# Fitting a nanobody to the helices and loops of a methyltransferase

A surface rich in carboxylates and exposed backbone is awkward to bind, because polar groups stripped of water need new partners. This site, on a methyltransferase family protein from Paenibacillus taihuensis, posed that problem across a patch of helices and acidic loops.

Target sequence: MKAMYRNIHRVLKTGGYSVMFDVHPFMRPFSGEAGTLEVVKPYDKTGPIGDVPRYRWRVQDFVNAIVSSGLSLARLEEMYAVDGTFWVDESDDDVKQPSQAELDSYCDWKSNPLAALPQWLAVRSVK

Starting nanobody: EVQLVESGGGVVQPGGSLRLSCVASRITSSNSPMAWYRQTPGNQRDWLATIFTGGNTAYADSVKGRFTVSRDNAKNTVYLQMNSLRPEDTALYYCRDGKFRYWGQGTLVTVSS

Predicted complex (target, then binder):
Amino acid sequence: MKAMYRNIHRVLKTGGYSVMFDVHPFMRPFSGEAGTLEVVKPYDKTGPIGDVPRYRWRVQDFVNAIVSSGLSLARLEEMYAVDGTFWVDESDDDVKQPSQAELDSYCDWKSNPLAALPQWLAVRSVK
Amino acid sequence: EVQLVESGGGVVQPGGSLRLSCVASRITSSNSPMAWYRQTPGNQRDWLATIFTGGNTAYADSVKGRFTVSRDNAKNTVYLQMNSLRPEDTALYYCRDGKFRYWGQGTLVTVSS
């Protein structure tokens, strides 16, 4: 990640900006099954994970990589899913689509406790 | 092959009760949300209730307070307890896998005087 932001700093014009959009780091410790907060890894276990490997960066890792590259953090937004499609891997088959009422029920944190936390992170950096 | 089999439908008088069962095979139903729907002729399927993996539930307003969804993990079965039944509850009732891949064949509930 630090190398990526160093490269972004190098190629941006003064006053230029970059936006990163990803799954919010608060989702990464959990199994991802709607309805439960089953923890499957610590938040600070950022990687390497598995044989590929993969990395699961924290909010601070994004912010610190931006700042150490010489970019300024202009804005950070934590966003919630608009419906249950965040938790549902669905096909293009319209016959099998759930009702919007069912999908909306995934966003009530009393039914799905994962909905109490943000699902998306957007980070804007400026040179 | 994954199958969801509904049962427990029948004929009941208004004000009566029924309990529907949905038995899942070749999947573990406790690892996904499970939902109940109903359908009348010429209409789309209506969502009624969901039981989530953690046991929390959600209901459509039309059935809230009358219907209760529950799960027995040992039997890989989801239930719909229907109380205070009305003629407008007459429908074909389906269960579905919350991952949206599988529907049951349905069980018929008729509420008639």
């Amino acid at each position: 990640m630090k190398a990526m932001y160093r490269n972004i700093h190098r190629v941006l014009k003064t006053g230029g900006y970059s936006v990163m959009f990803d799954v919010h780091p608060f989702m990464r410790p959990f199994s991802g099954e709607a309805g439960t907060l089953e923890v499957v890894k610590p938040y600070d276990k950022t990687g390497p994970i598995g044989d590929v490997p993969r990395y699961r960066w924290r909010v601070q890792d994004f912010v610190n990589a931006i700042v150490s590259s010489g970019l300024s953090l202009a804005r950070l937004e934590e966003m919630y899913a608009v419906d249950g499609t965040f938790w549902v891997d669905e096909s293009d088959d319209d016959v099998k689509q759930p009702s919007q009422a069912e999908l909306d029920s995934y966003c009530d944190w009393k039914s799905n406790p994962l909905a109490a936390l943000p699902q998306w992170l957007a980070v804007r950096s400026v040179k | 092959e994954v199958q969801l089999v509904e049962s427990g439908g029948g004929v009941v008088q208004p004000g009566g009760s029924l309990r529907l069962s949905c038995v899942a095979s070749r999947i573990t139903s406790s690892n996904s949300p499970m939902a109940w729907y109903r359908q009348t002729p010429g209409n789309q399927r209506d969502w009624l209730a969901t039981i989530f993996t953690g046991g929390n539930t959600a209901y459509a307003d039309s059935v809230k307070g009358r219907f209760t969804v529950s799960r027995d993990n040992a039997k890989n079965t989801v239930y719909l307890q229907m109380n205070s039944l009305r003629p407008e509850d007459t429908a074909l009732y389906y269960c579905r896998d919350g991952k949206f891949r599988y529907w049951g064949q349905g069980t018929l509930v008729t509420v008639s005087s």

All structures and binding outcomes here were computed, not measured. Residues are numbered sequentially along each chain, without an antibody scheme. Each mutant was built on the baseline, the best design up to that point, and compared with it.

## CDR2 and its neighbours

Phe52Leu + Thr57Asn was predicted to be strongly unfavorable for binding. The binder's Phe52 had rested against target Ala34, Gly35, Tyr106 and Ser111, while the backbone of its Thr57 hydrogen-bonded to Ser111. The mutant had no reliable pose. Leucine may have filled the ring's space poorly, but the swaps could not be separated.

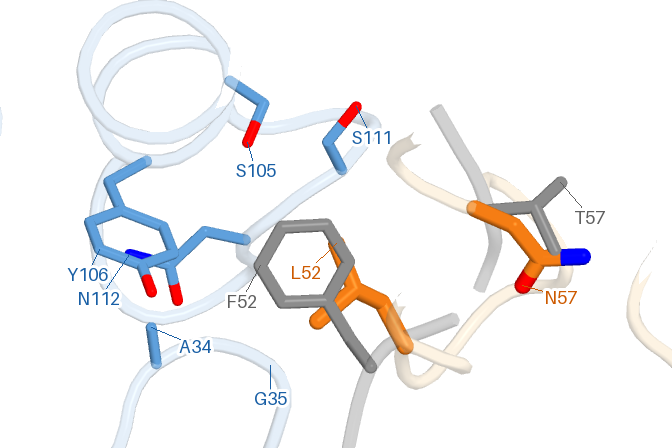
Phe52Leu + Thr57Asn near target Ala34, Tyr106 and Ser111, with old side chains gray, new ones orange and target residues blue. Throughout, dashed lines are the polar contacts of just the one model drawn; the text goes by what most predictions agree on, which may be fewer bonds.

With Gly54Asn, predicted binding suffered. Glycine had only grazed target Gly35, whereas asparagine lay against it and hydrogen-bonded to its backbone. The added contact did not explain the loss; perhaps the loop needed glycine's small size or conformational freedom.

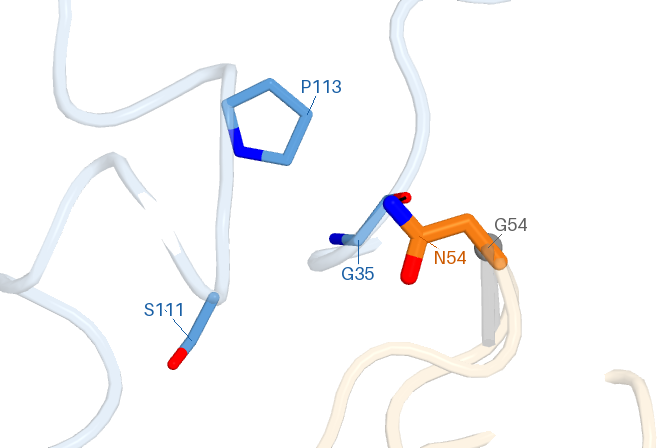
Gly54Asn beside target Gly35, Ser111 and Pro113.

Thr50Tyr + Phe100Met produced much looser predicted binding than the baseline. The binder's Thr50 had sat just within reach of target Glu102, and its Phe100, in CDR3, had no lasting contact. No convincing complex emerged. Crowding of the target helix by tyrosine was one possible cause.

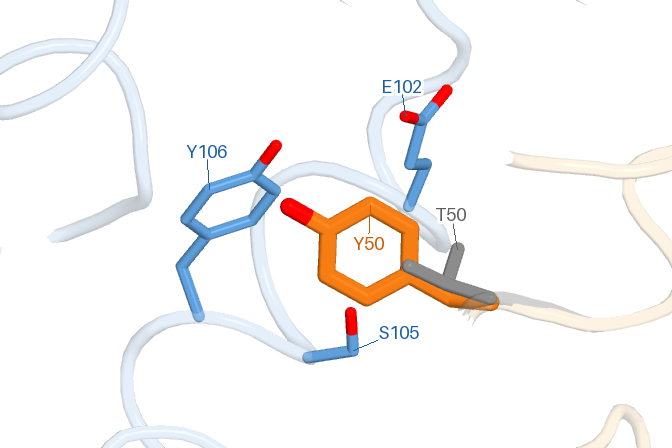
Thr50Tyr, laid onto the baseline pose, with target Glu102, Ser105 and Tyr106.

The binder carrying Pro33Ile + Gly54Asn showed a loss of predicted affinity. In CDR1, isoleucine kept proline's contact with target Tyr106 and added Ala34, while Asn54 again bonded to the target's Gly35 backbone. Gly54Asn had been detrimental alone, and the extra hydrophobic contact did not rescue it.

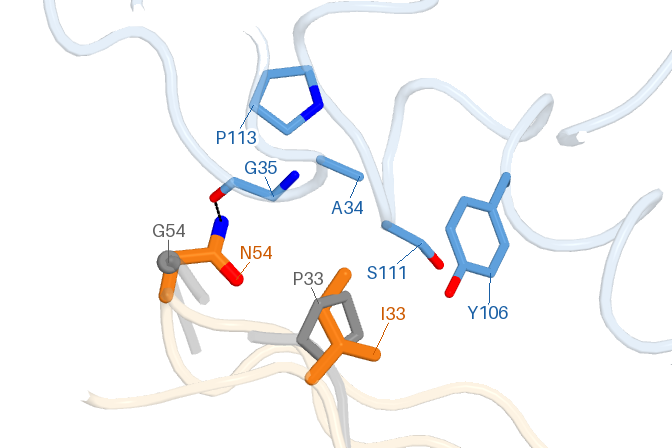
Pro33Ile + Gly54Asn with target Ala34, Gly35 and Tyr106.

Phe52Trp + Thr57Lys was classed as sharply affinity-reducing in the prediction. No dependable pose remained to show what replaced the phenyl ring's packing or the backbone bond to target Ser111. An indole may have been too large, though the lysine could also have been responsible.

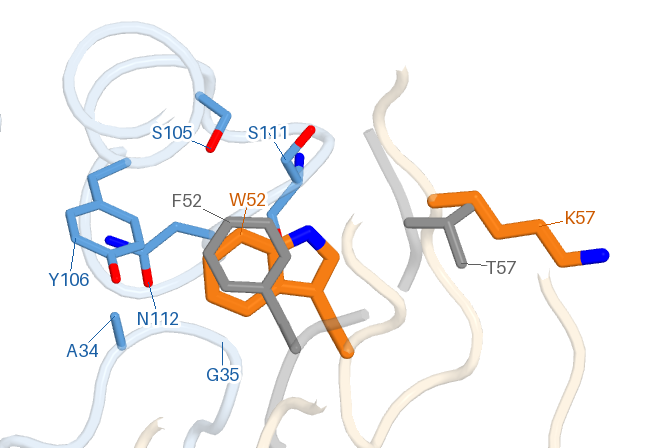
Phe52Trp + Thr57Lys near target Gly35, Tyr106 and Ser111.

Gly54Ile + Asn56Ser was computed to be very unfavorable, and its placement was uncertain. The binder's Asn56 had lain against target Ser111 and hydrogen-bonded to the backbone of Lys110 and Ser111. Serine might have fallen short of that backbone, and branched isoleucine might have strained the loop at the former glycine.

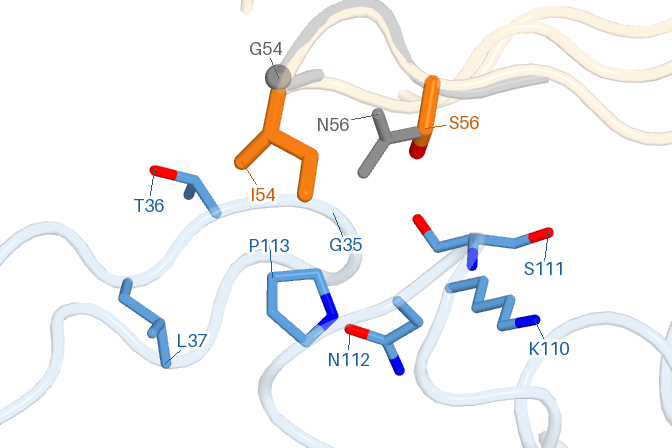
Gly54Ile + Asn56Ser, laid onto the baseline pose, with target Gly35, Lys110 and Ser111.

## Across CDR3 and CDR2

With Arg101Tyr, predicted binding was essentially unaffected. The CDR3 arginine had brushed target Lys96, whereas tyrosine packed against Val88, Lys96 and Pro98. The binder's Thr50 gained a hydrogen bond to target Glu102, but its Thr53 lost one to the Ala34 backbone and its Lys99 lost a salt bridge to Glu33. These changes apparently cancelled, and the starting design remained the baseline.

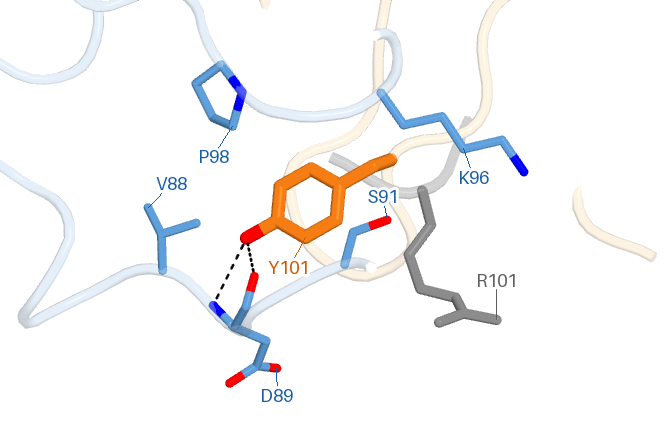
Arg101Tyr with target Val88, Lys96 and Pro98.

Gly98Arg produced far looser modelled binding, with no credible pose. This CDR3 glycine had lightly touched target Val88 and Tyr106, and a long, charged side chain probably found no room between them.

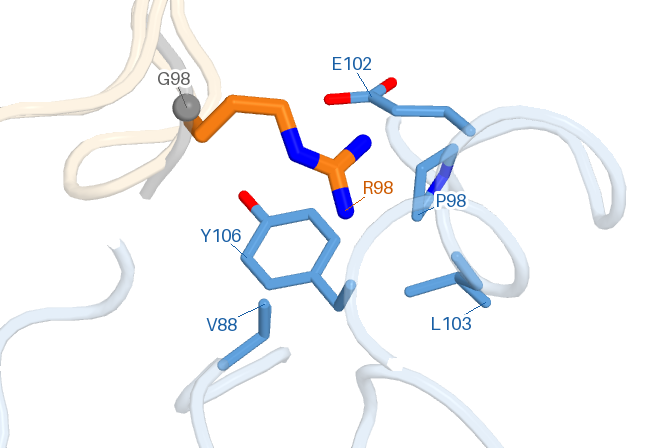
Gly98Arg, laid onto the baseline pose, with target Val88, Glu102 and Tyr106.

The Asn56Leu mutant showed a large loss of predicted affinity and could not be placed reliably. Leucine is close to asparagine in size but cannot hydrogen-bond through its side chain. This lone swap therefore suggested that the amide's bonds to the backbone of target Lys110 and Ser111 mattered.

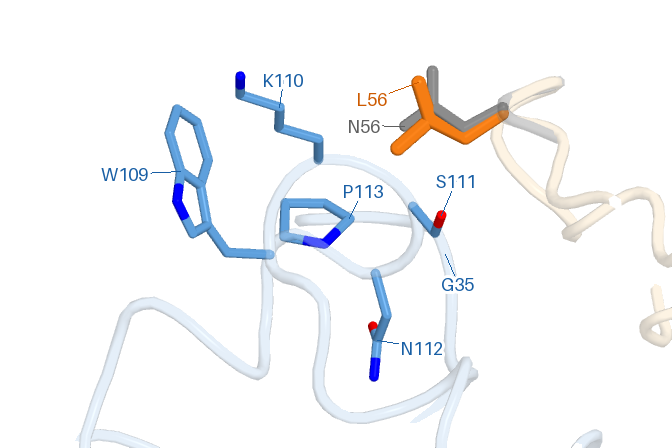
Asn56Leu, laid onto the baseline pose, with target Lys110, Ser111 and Asn112.

Phe100Tyr came out affinity-neutral in the calculation and was not kept. Neither ring held a steady target contact, so the added hydroxyl presumably had little to do. The binder's Arg96 picked up packing against target Glu102, without evident benefit.

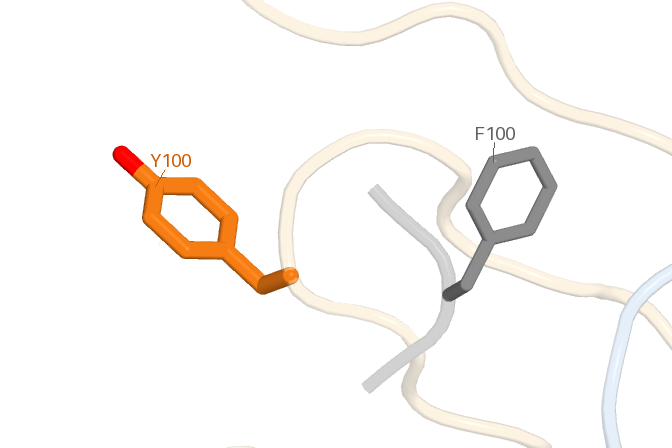
Phe100Tyr, with the old binder laid onto the new pose and no target residue close enough to draw.

Thr50Asp was predicted to be highly unfavorable, leaving no trustworthy pose. Aspartate would have put a negative charge near target Glu102, which threonine had just touched. Repulsion was plausible, though it could not explain the earlier tyrosine mutant; more generally, the position seemed to suit a small, neutral residue.

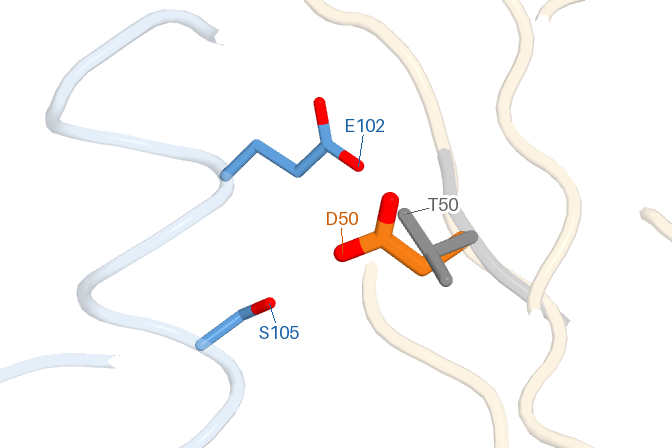
Thr50Asp, laid onto the baseline pose, with target Glu102 and Ser105.

With Phe52Tyr + Phe100Gly, computed binding suffered badly and no clear pose was found. A hydroxyl at binder position 52 may have been hard to accommodate against target Ala34, Gly35, Tyr106 and Ser111. Equally, glycine at position 100 may have loosened CDR3.

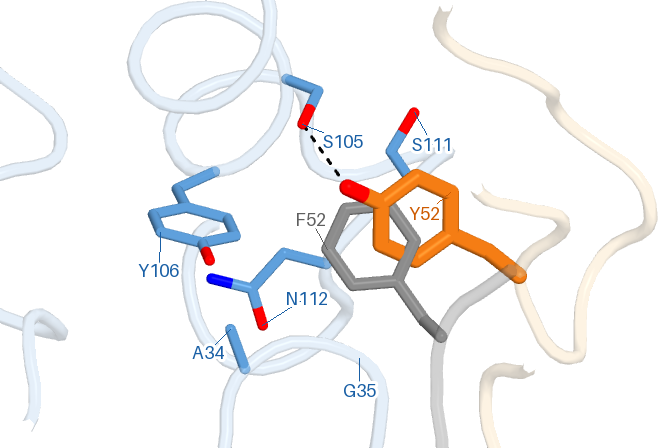
Phe52Tyr with target Ala34, Gly35, Tyr106 and Ser111.

Thr53Pro + Phe100Val produced looser predicted binding. The binder's Thr53 had hydrogen-bonded to the backbone of target Ala34, but proline, which has no donor, only skimmed Ala34 and Gly35. Val100 made no steady contact, and the binder's Arg101 settled against target Glu90. The missing bond was a likely, though not isolated, cause.

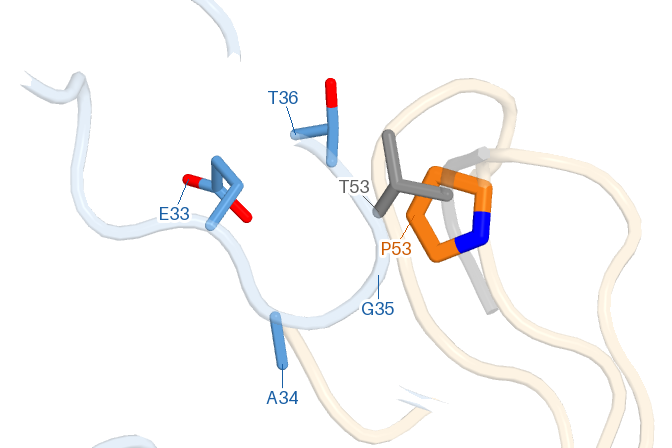
Thr53Pro beside target Ala34, Gly35 and Thr36.

The binder with Gly98Phe showed a steep drop in expected affinity and no well-defined complex. An aromatic ring might have seemed suited to target Val88 and Tyr106, yet it fared like arginine. Together these mutants pointed to a lack of space, or a need for glycine's flexibility.

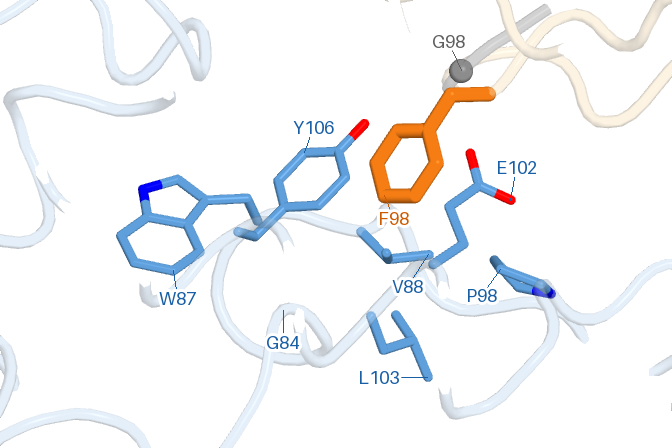
Gly98Phe among target Val88, Pro98 and Tyr106.

Gly54Arg + Phe100Leu was classed as affinity-reducing by the model. Arg54 merely brushed target Gly35, Thr36 and Glu38, and Leu100 found no steady partner. The binder's Ala35, Thr50 and Phe52 gained contacts with target Glu102, Ser105 and Asn112, respectively. However, its Asn56 lost the bond to the Lys110 backbone, and its Lys99 lost the Glu33 salt bridge. Again, replacing Gly54 accompanied a setback.

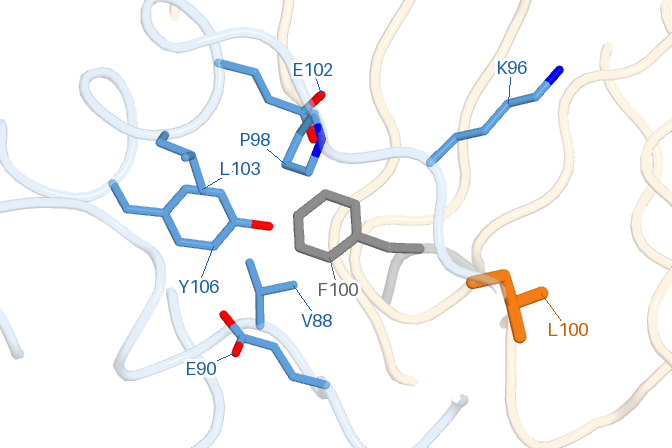
Phe100Leu with target Val88, Lys96 and Pro98.

## CDR1, CDR3 and the acidic loops

Asn31Arg + Ser32Val was predicted to be favorable and became the baseline. Both original CDR1 residues had grazed target Glu33. Arg31 lightly touched Glu33 and Glu38, placing positive charge near those acids, while Val32 had no steady contact.

The larger changes were in CDR3. The binder's Lys99 gave up its Glu33 salt bridge and formed a backbone-to-backbone hydrogen bond with target Asp89. Its Gly98 backbone bonded to target Tyr106, and its Arg96 packed against Glu102. The benefit may thus have been indirect, and neither swap could be credited alone.

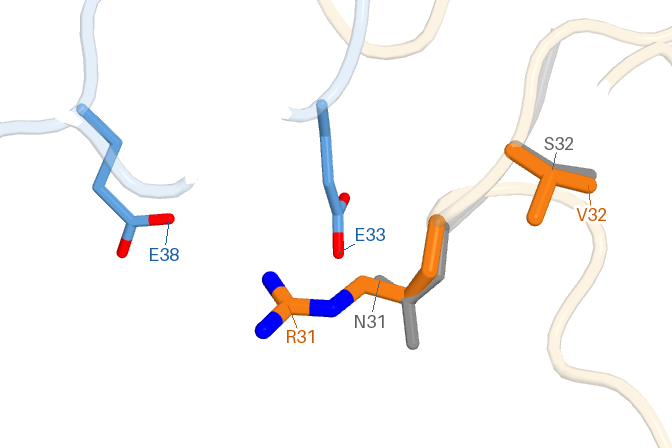
Asn31Arg + Ser32Val near target Glu33 and Glu38.

With Arg101Asn added to that baseline, predicted binding improved, and the swap was kept. Arginine had rested on target Glu90; asparagine hydrogen-bonded to the Asp89 backbone and packed against Ser91. The binder's Lys99 and Thr53 gained bonds to the backbone of target Trp87 and Thr36, respectively, and its Phe52 reached Ser105. A short amide seemed to fit this loop better than arginine, despite the nearby acids. Tyrosine had offered no gain here, although on the earlier baseline.

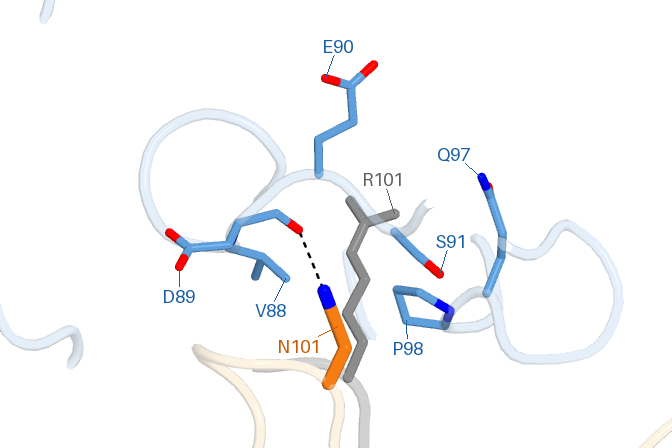
Arg101Asn with target Asp89, Glu90 and Ser91.

## The assembled interface

The best design carried Asn31Arg + Ser32Val + Arg101Asn. Its predicted binding was far better than the starting nanobody's, with moderate confidence in the modelled interface.

Final nanobody: EVQLVESGGGVVQPGGSLRLSCVASRITSSRVPMAWYRQTPGNQRDWLATIFTGGNTAYADSVKGRFTVSRDNAKNTVYLQMNSLRPEDTALYYCRDGKFNYWGQGTLVTVSS

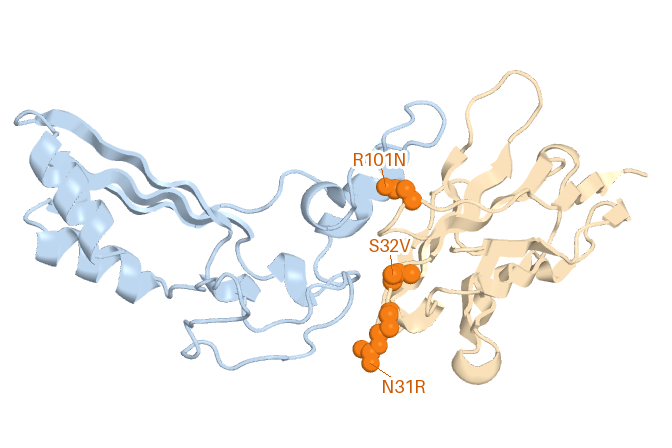
The final complex, with the target pale blue, the binder pale orange and the side chains that differ from the start as orange spheres.

The predictions favored an aromatic core surrounded by well-placed polar groups. The binder's Phe52 and Pro33 lay against target Tyr106, while framework Tyr37 and Trp47 met the helix around Glu102. Binder Arg31, Arg96 and Lys99 formed salt bridges with target Glu38, Glu102 and Asp89, respectively. The framework residues, Arg96 and Lys99 were never varied, so their importance rested on contacts alone.

The target's exposed loop backbone appeared to want compact hydrogen-bonding side chains: threonine at binder position 53, and asparagine at 56 and 101. The predictions also favored keeping glycine at 54 and 98 and a small, neutral residue at 50. They argued against bulk at those glycines, an acid facing target Glu102 and a hydrophobic replacement for Asn56. Every mutant that replaced Phe52 also fared much worse, although always with a second swap.